Designing a nanobody against a Streptomyces cupin protein

The starting design was a 126-residue nanobody set against a strand and neighboring loops of its target, a cupin domain-containing protein from Streptomyces.

Target sequence: MTVRKIVLPPGGTTGWHYHPGRLLVVVDQGVLTHTHADLAVETLTAGNCLVEARGAEHAHIGTNLGDTPLVLHAIYFQPSPESPLAVQVAAPVASDRLAE

Starting design: QVQLQESGGGLVQAGGSLTLSCAVSGLDYDNYIVGWFRQAPGKEREFVAAINSFTGNTYYTDSVKGRFTISRDNAKNTVFLQMNSLKPEDTAVYYCAARWASIFDVSSRESDYKYWGQGTQVTVSS

All structures and effects described here came from computation, not experiment. Residues are numbered sequentially along each chain, without an antibody scheme.

The binder's first loop, CDR1, ran along target residues R4 to V7, while F54 in CDR2 lay against target R4, I6, Y76 and L85. In CDR3, W100 hydrogen-bonded to the backbone of target V7 and rested on L8 and P9, and binder residues 102 to 104 reached the target's loops. Each candidate was compared with its parent, the best design so far.

The first candidate carried F104S, and its binding was expected to fall far below the parent's. In the parent, F104 nestled against target H17, A86, V87 and Q88. The variant could not be placed reliably, but small, polar serine probably could not cover the surface that the ring had covered.

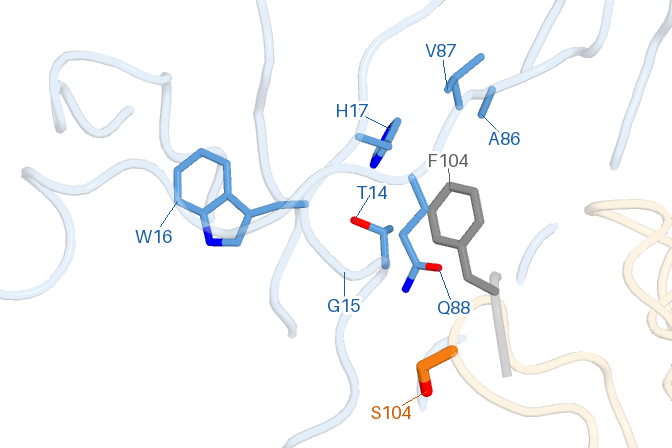
F104S overlaid on the parent's pose near target H17 and A86 to Q88, with the old side chain gray, the new one orange and target residues blue. The close-ups each come from a single predicted structure, whose polar contacts are dashed; only those that persist from model to model count as bonds in the text.

The CDR1 mutation D30K was predicted to hinder binding severely. D30 had lain against target R4 and hydrogen-bonded to the backbone of K5, partly through its own backbone. No dependable arrangement emerged for lysine, whose positive charge may have been unwelcome beside those basic residues.

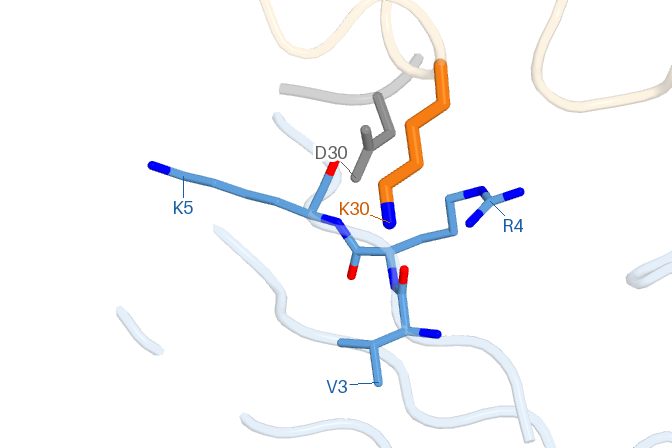
D30K overlaid on the parent's pose, with target V3, R4 and K5.

In the modelling, Y29E appeared to compromise binding badly. The CDR1 tyrosine had rested on target V7, and the variant's position was uncertain. A charged glutamate was plausibly a poor partner for valine's nonpolar side chain.

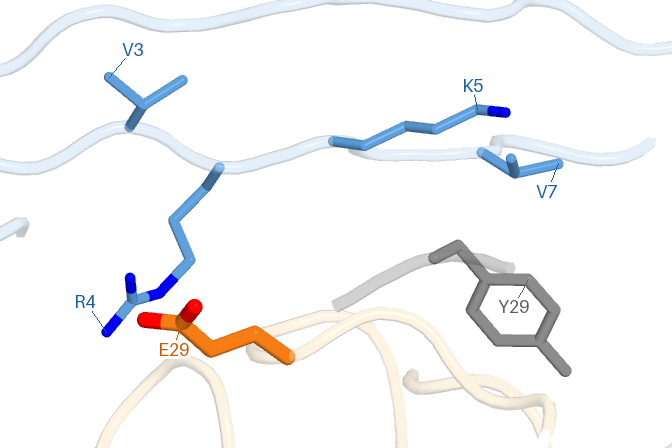
Y29E overlaid on the parent's pose, with target V3, R4, K5 and V7.

Computationally, the candidate carrying D28N and D30G bound much less favorably than the parent. Binder D28 had formed a salt bridge and a backbone hydrogen bond with target K5, which D30 also held. The mutations removed both negative charges and introduced a flexible glycine into CDR1. The new contacts were unresolved, and neither mutation could be blamed alone.

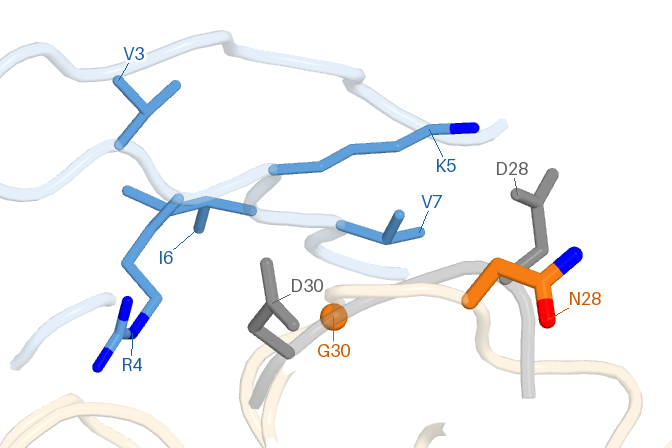
D28N and D30G beside target V3 to V7.

With Y29F and N31D together, binding was expected to drop steeply. Binder Y29 had touched target V7, while N31 lay against I6 and hydrogen-bonded to the V7 backbone. Phenylalanine lacks tyrosine's hydroxyl, and aspartate cannot donate a hydrogen bond as asparagine's amide can. Either loss might have mattered, and the model gave no trustworthy placement.

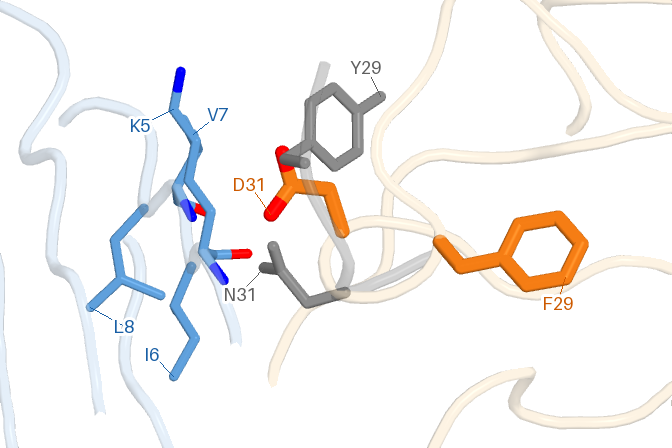
Y29F and N31D overlaid on the parent's pose, with target K5 to L8.

The CDR2 mutation F54Y was predicted to be roughly neutral for binding. Tyrosine kept the ring's contacts with target R4, I6, Y76 and L85 and added a hydrogen bond to Y76. That bond may only have repaid the cost of taking the hydroxyl out of water. The starting design remained the parent.

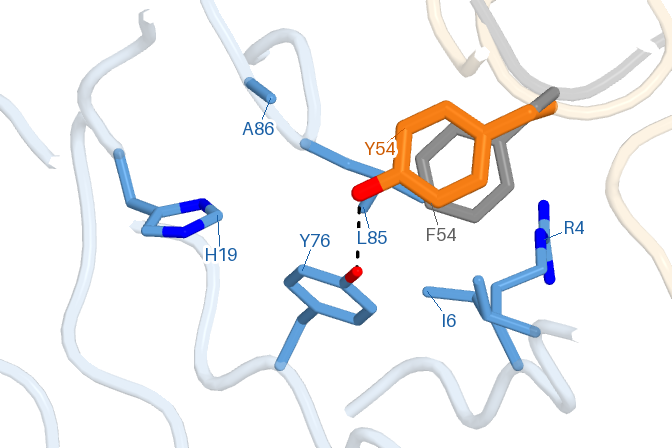
F54Y among target R4, I6, H19, Y76, L85 and A86.

By the calculations, Y29R appeared to weaken binding greatly. It removed the ring that rested on target V7, and the binder had no clear position afterward. Flexible, charged arginine was probably a poor substitute on that nonpolar patch, particularly with target K5 nearby.

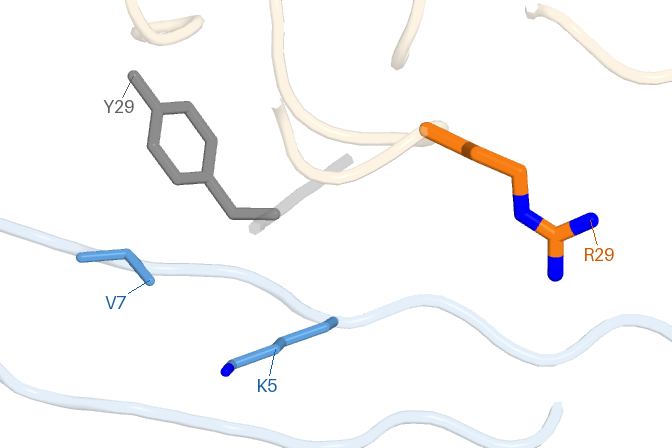
Y29R overlaid on the parent's pose, with target K5 and V7.

The candidate carrying F104L was computed to bind far less favorably than the parent. Whether leucine kept the ring's contacts with target H17 and A86 to Q88 could not be established. Since leucine is also nonpolar, the result suggested that this site depended on size or flatness as well.

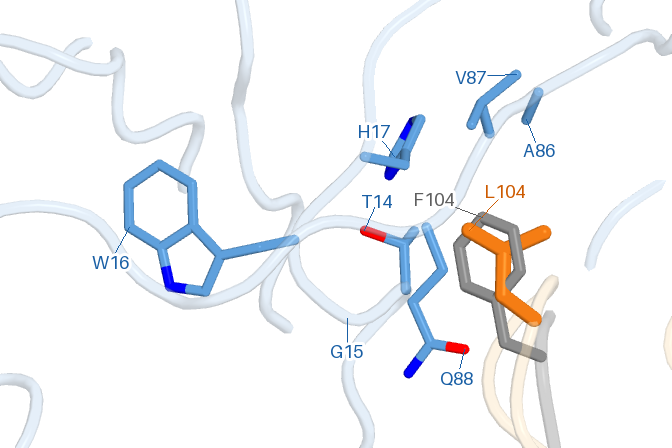
F104L beside target T14 to H17 and A86 to Q88.

Once D30E and S102A were introduced, binding was expected to decrease. Glutamate kept the charge beside target R4 and K5 but lengthened the side chain, while alanine removed the hydroxyl of a CDR3 serine that had hydrogen-bonded to the target T13 backbone. Either could have upset a short-range bond, but the variant's geometry was uncertain and the effects were not separated.

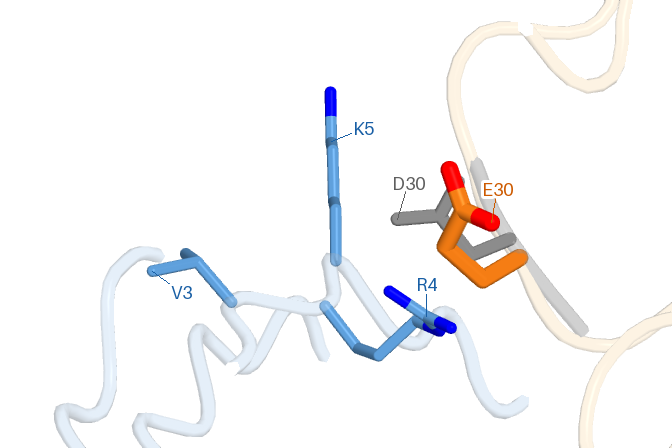
D30E beside target V3, R4 and K5.

The CDR3 pair I103L and E110R was predicted to help binding. Leucine lay against target I6 and T14 just as isoleucine had, and binder position 110 had no persistent target contact before or after. Different branching at 103 or the charge reversal at 110 might have contributed, but the contacts did not explain the gain. Both mutations passed into the new parent.

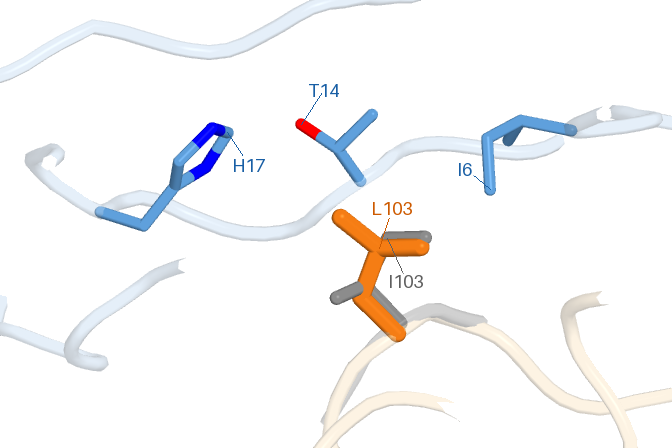
I103L beside target I6, T14 and H17.

Modelled on this new parent, F104L appeared to compromise binding severely. This time the leucine could be located: it still touched target A86, V87 and Q88 but had lost H17. The phenylalanine ring therefore seemed to matter because it spanned separate target loops.

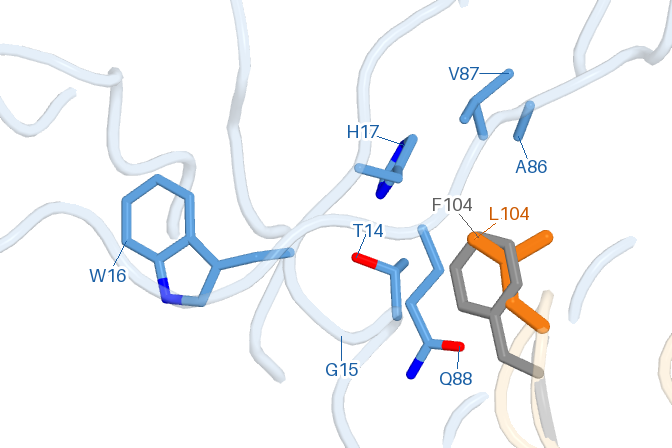
F104L in the new parent, with target T14 to H17 and A86 to Q88.

Computationally, the S102L candidate bound much more weakly than the parent. Serine had hydrogen-bonded to the backbone of target T13, whereas leucine only grazed that residue. An exposed backbone offers polar partners, which probably suited a small hydroxyl better than a bulky hydrocarbon.

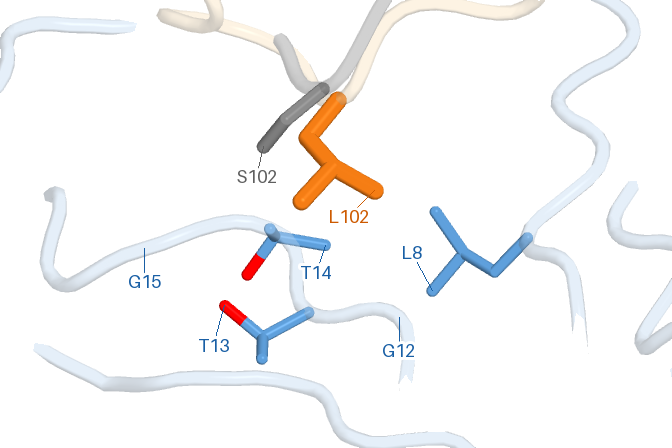
S102L beside target L8 and G12 to G15.

When Y29R was tried on the current parent, binding was expected to decline sharply. Tyrosine had still been resting on target V7, and the arginine variant again lacked a credible placement. The CDR3 changes had apparently not eased the need for that contact.

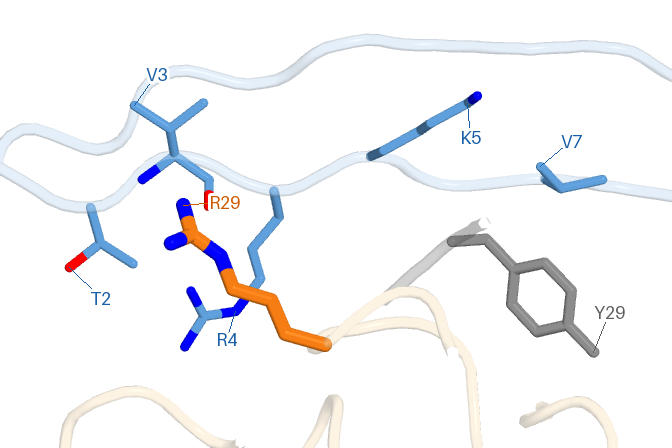
Y29R overlaid on the current parent's pose, with target T2 to K5 and V7.

For this binder, F104W was predicted to hinder binding greatly. Tryptophan is aromatic but larger than the phenylalanine that sat between target H17 and A86 to Q88. It may have been too bulky there, although the complex was too uncertain to demonstrate a clash.

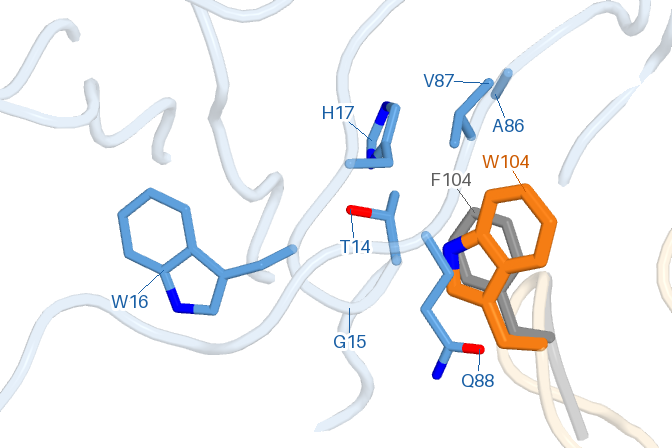
F104W beside target T14 to H17 and A86 to Q88.

In the predictions, F54I appeared to boost binding. In this parent, F54 touched target I6, Y76, L85 and A86; isoleucine kept I6, picked up R4 and gave up the rest. A compact, branched side chain may have let CDR2 settle against the strand better than either phenylalanine or tyrosine did, though the contacts alone did not establish why. F54I was carried forward.

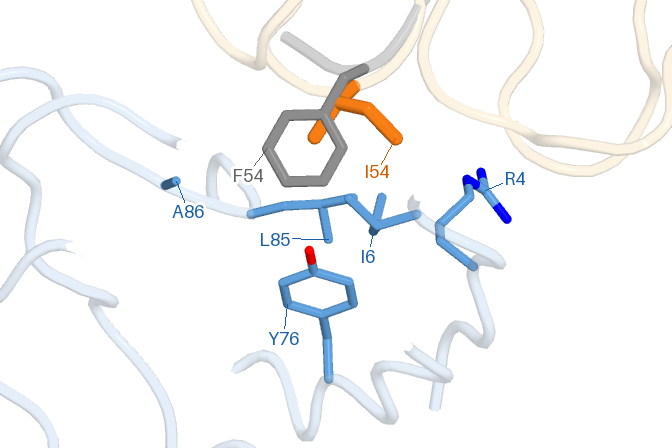
F54I among target R4, I6, Y76, L85 and A86.

The candidate carrying R99G in CDR3 was computed to bind more favorably than the parent. Neither residue at 99 made lasting contact with the target, but elsewhere binder R72 no longer sat close to the like-charged target R4. The benefit was probably indirect, perhaps a small rearrangement that eased repulsion. This candidate became the parent.

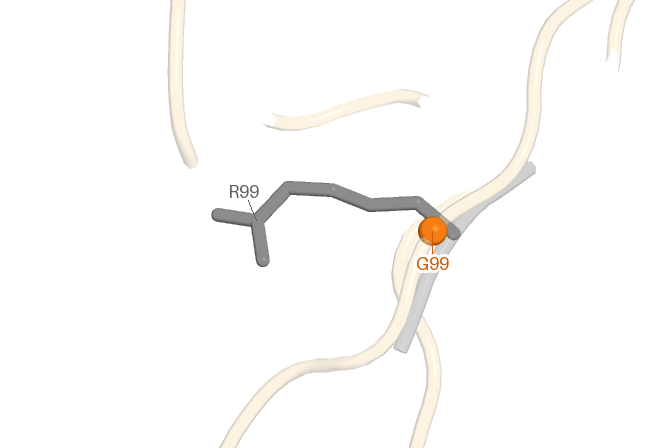
R99G, with no target residue close enough to be drawn.

With Y29K and F104Y added, binding was expected to fall far short of the parent's. Lysine replaced the ring on target V7 with a charged chain, and tyrosine added a hydroxyl to the ring between target H17 and A86 to Q88. No reliable complex emerged, and either mutation or both could have been responsible.

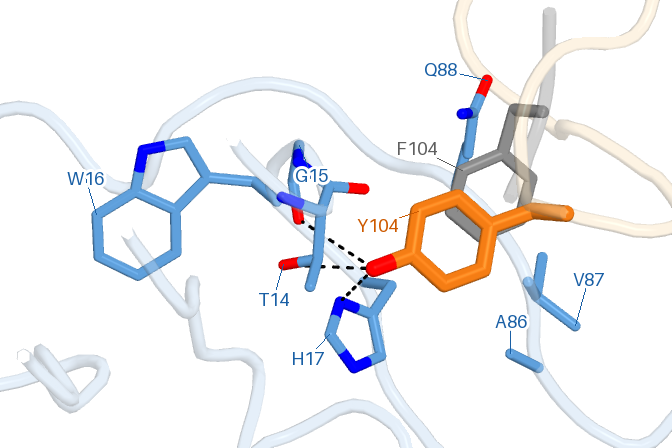
F104Y beside target T14 to H17 and A86 to Q88.

The CDR1 mutation N31W was predicted to hinder binding severely. Asparagine had fitted against target I6 and hydrogen-bonded to the V7 backbone. Tryptophan's contacts could not be determined, but its large ring system probably could not reproduce that close, polar fit.

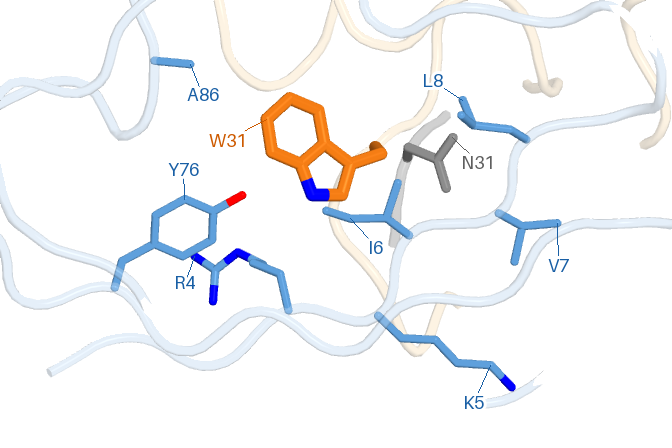
N31W beside target R4 to L8, Y76 and A86.

The best design overall carried F54I, R99G, I103L and E110R. Its interface was modelled with confidence, and it was predicted to bind far better than the start.

Final design: QVQLQESGGGLVQAGGSLTLSCAVSGLDYDNYIVGWFRQAPGKEREFVAAINSITGNTYYTDSVKGRFTISRDNAKNTVFLQMNSLKPEDTAVYYCAAGWASLFDVSSRRSDYKYWGQGTQVTVSS

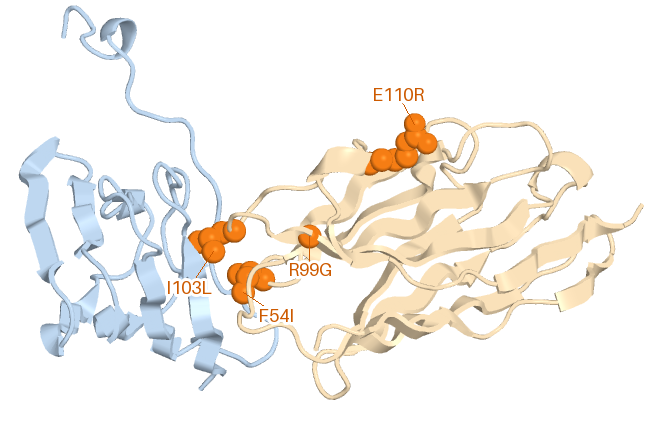
The final complex, with the target pale blue, the binder pale orange and the side chains that differ from the start as orange spheres.

For this target, the predictions favored a binder that followed the strand closely: acidic D28 and D30 beside the target's basic R4 and K5, the Y29 ring on V7, and the small N31 amide at the V7 backbone. Binder W100 continued the interface over target L8 and P9, though it was never varied. At the target's loops, they favored a small hydrogen-bonding serine at binder position 102 and phenylalanine at 104. Aliphatic side chains at binder positions 54 and 103 covered target I6, although leucine at 103 was tested only alongside E110R. Away from the contacts, glycine was preferred to arginine at 99. The changes to avoid were a charge at 29, a positive charge at 30, bulk at 31 or 102, and either a smaller or a larger side chain at 104.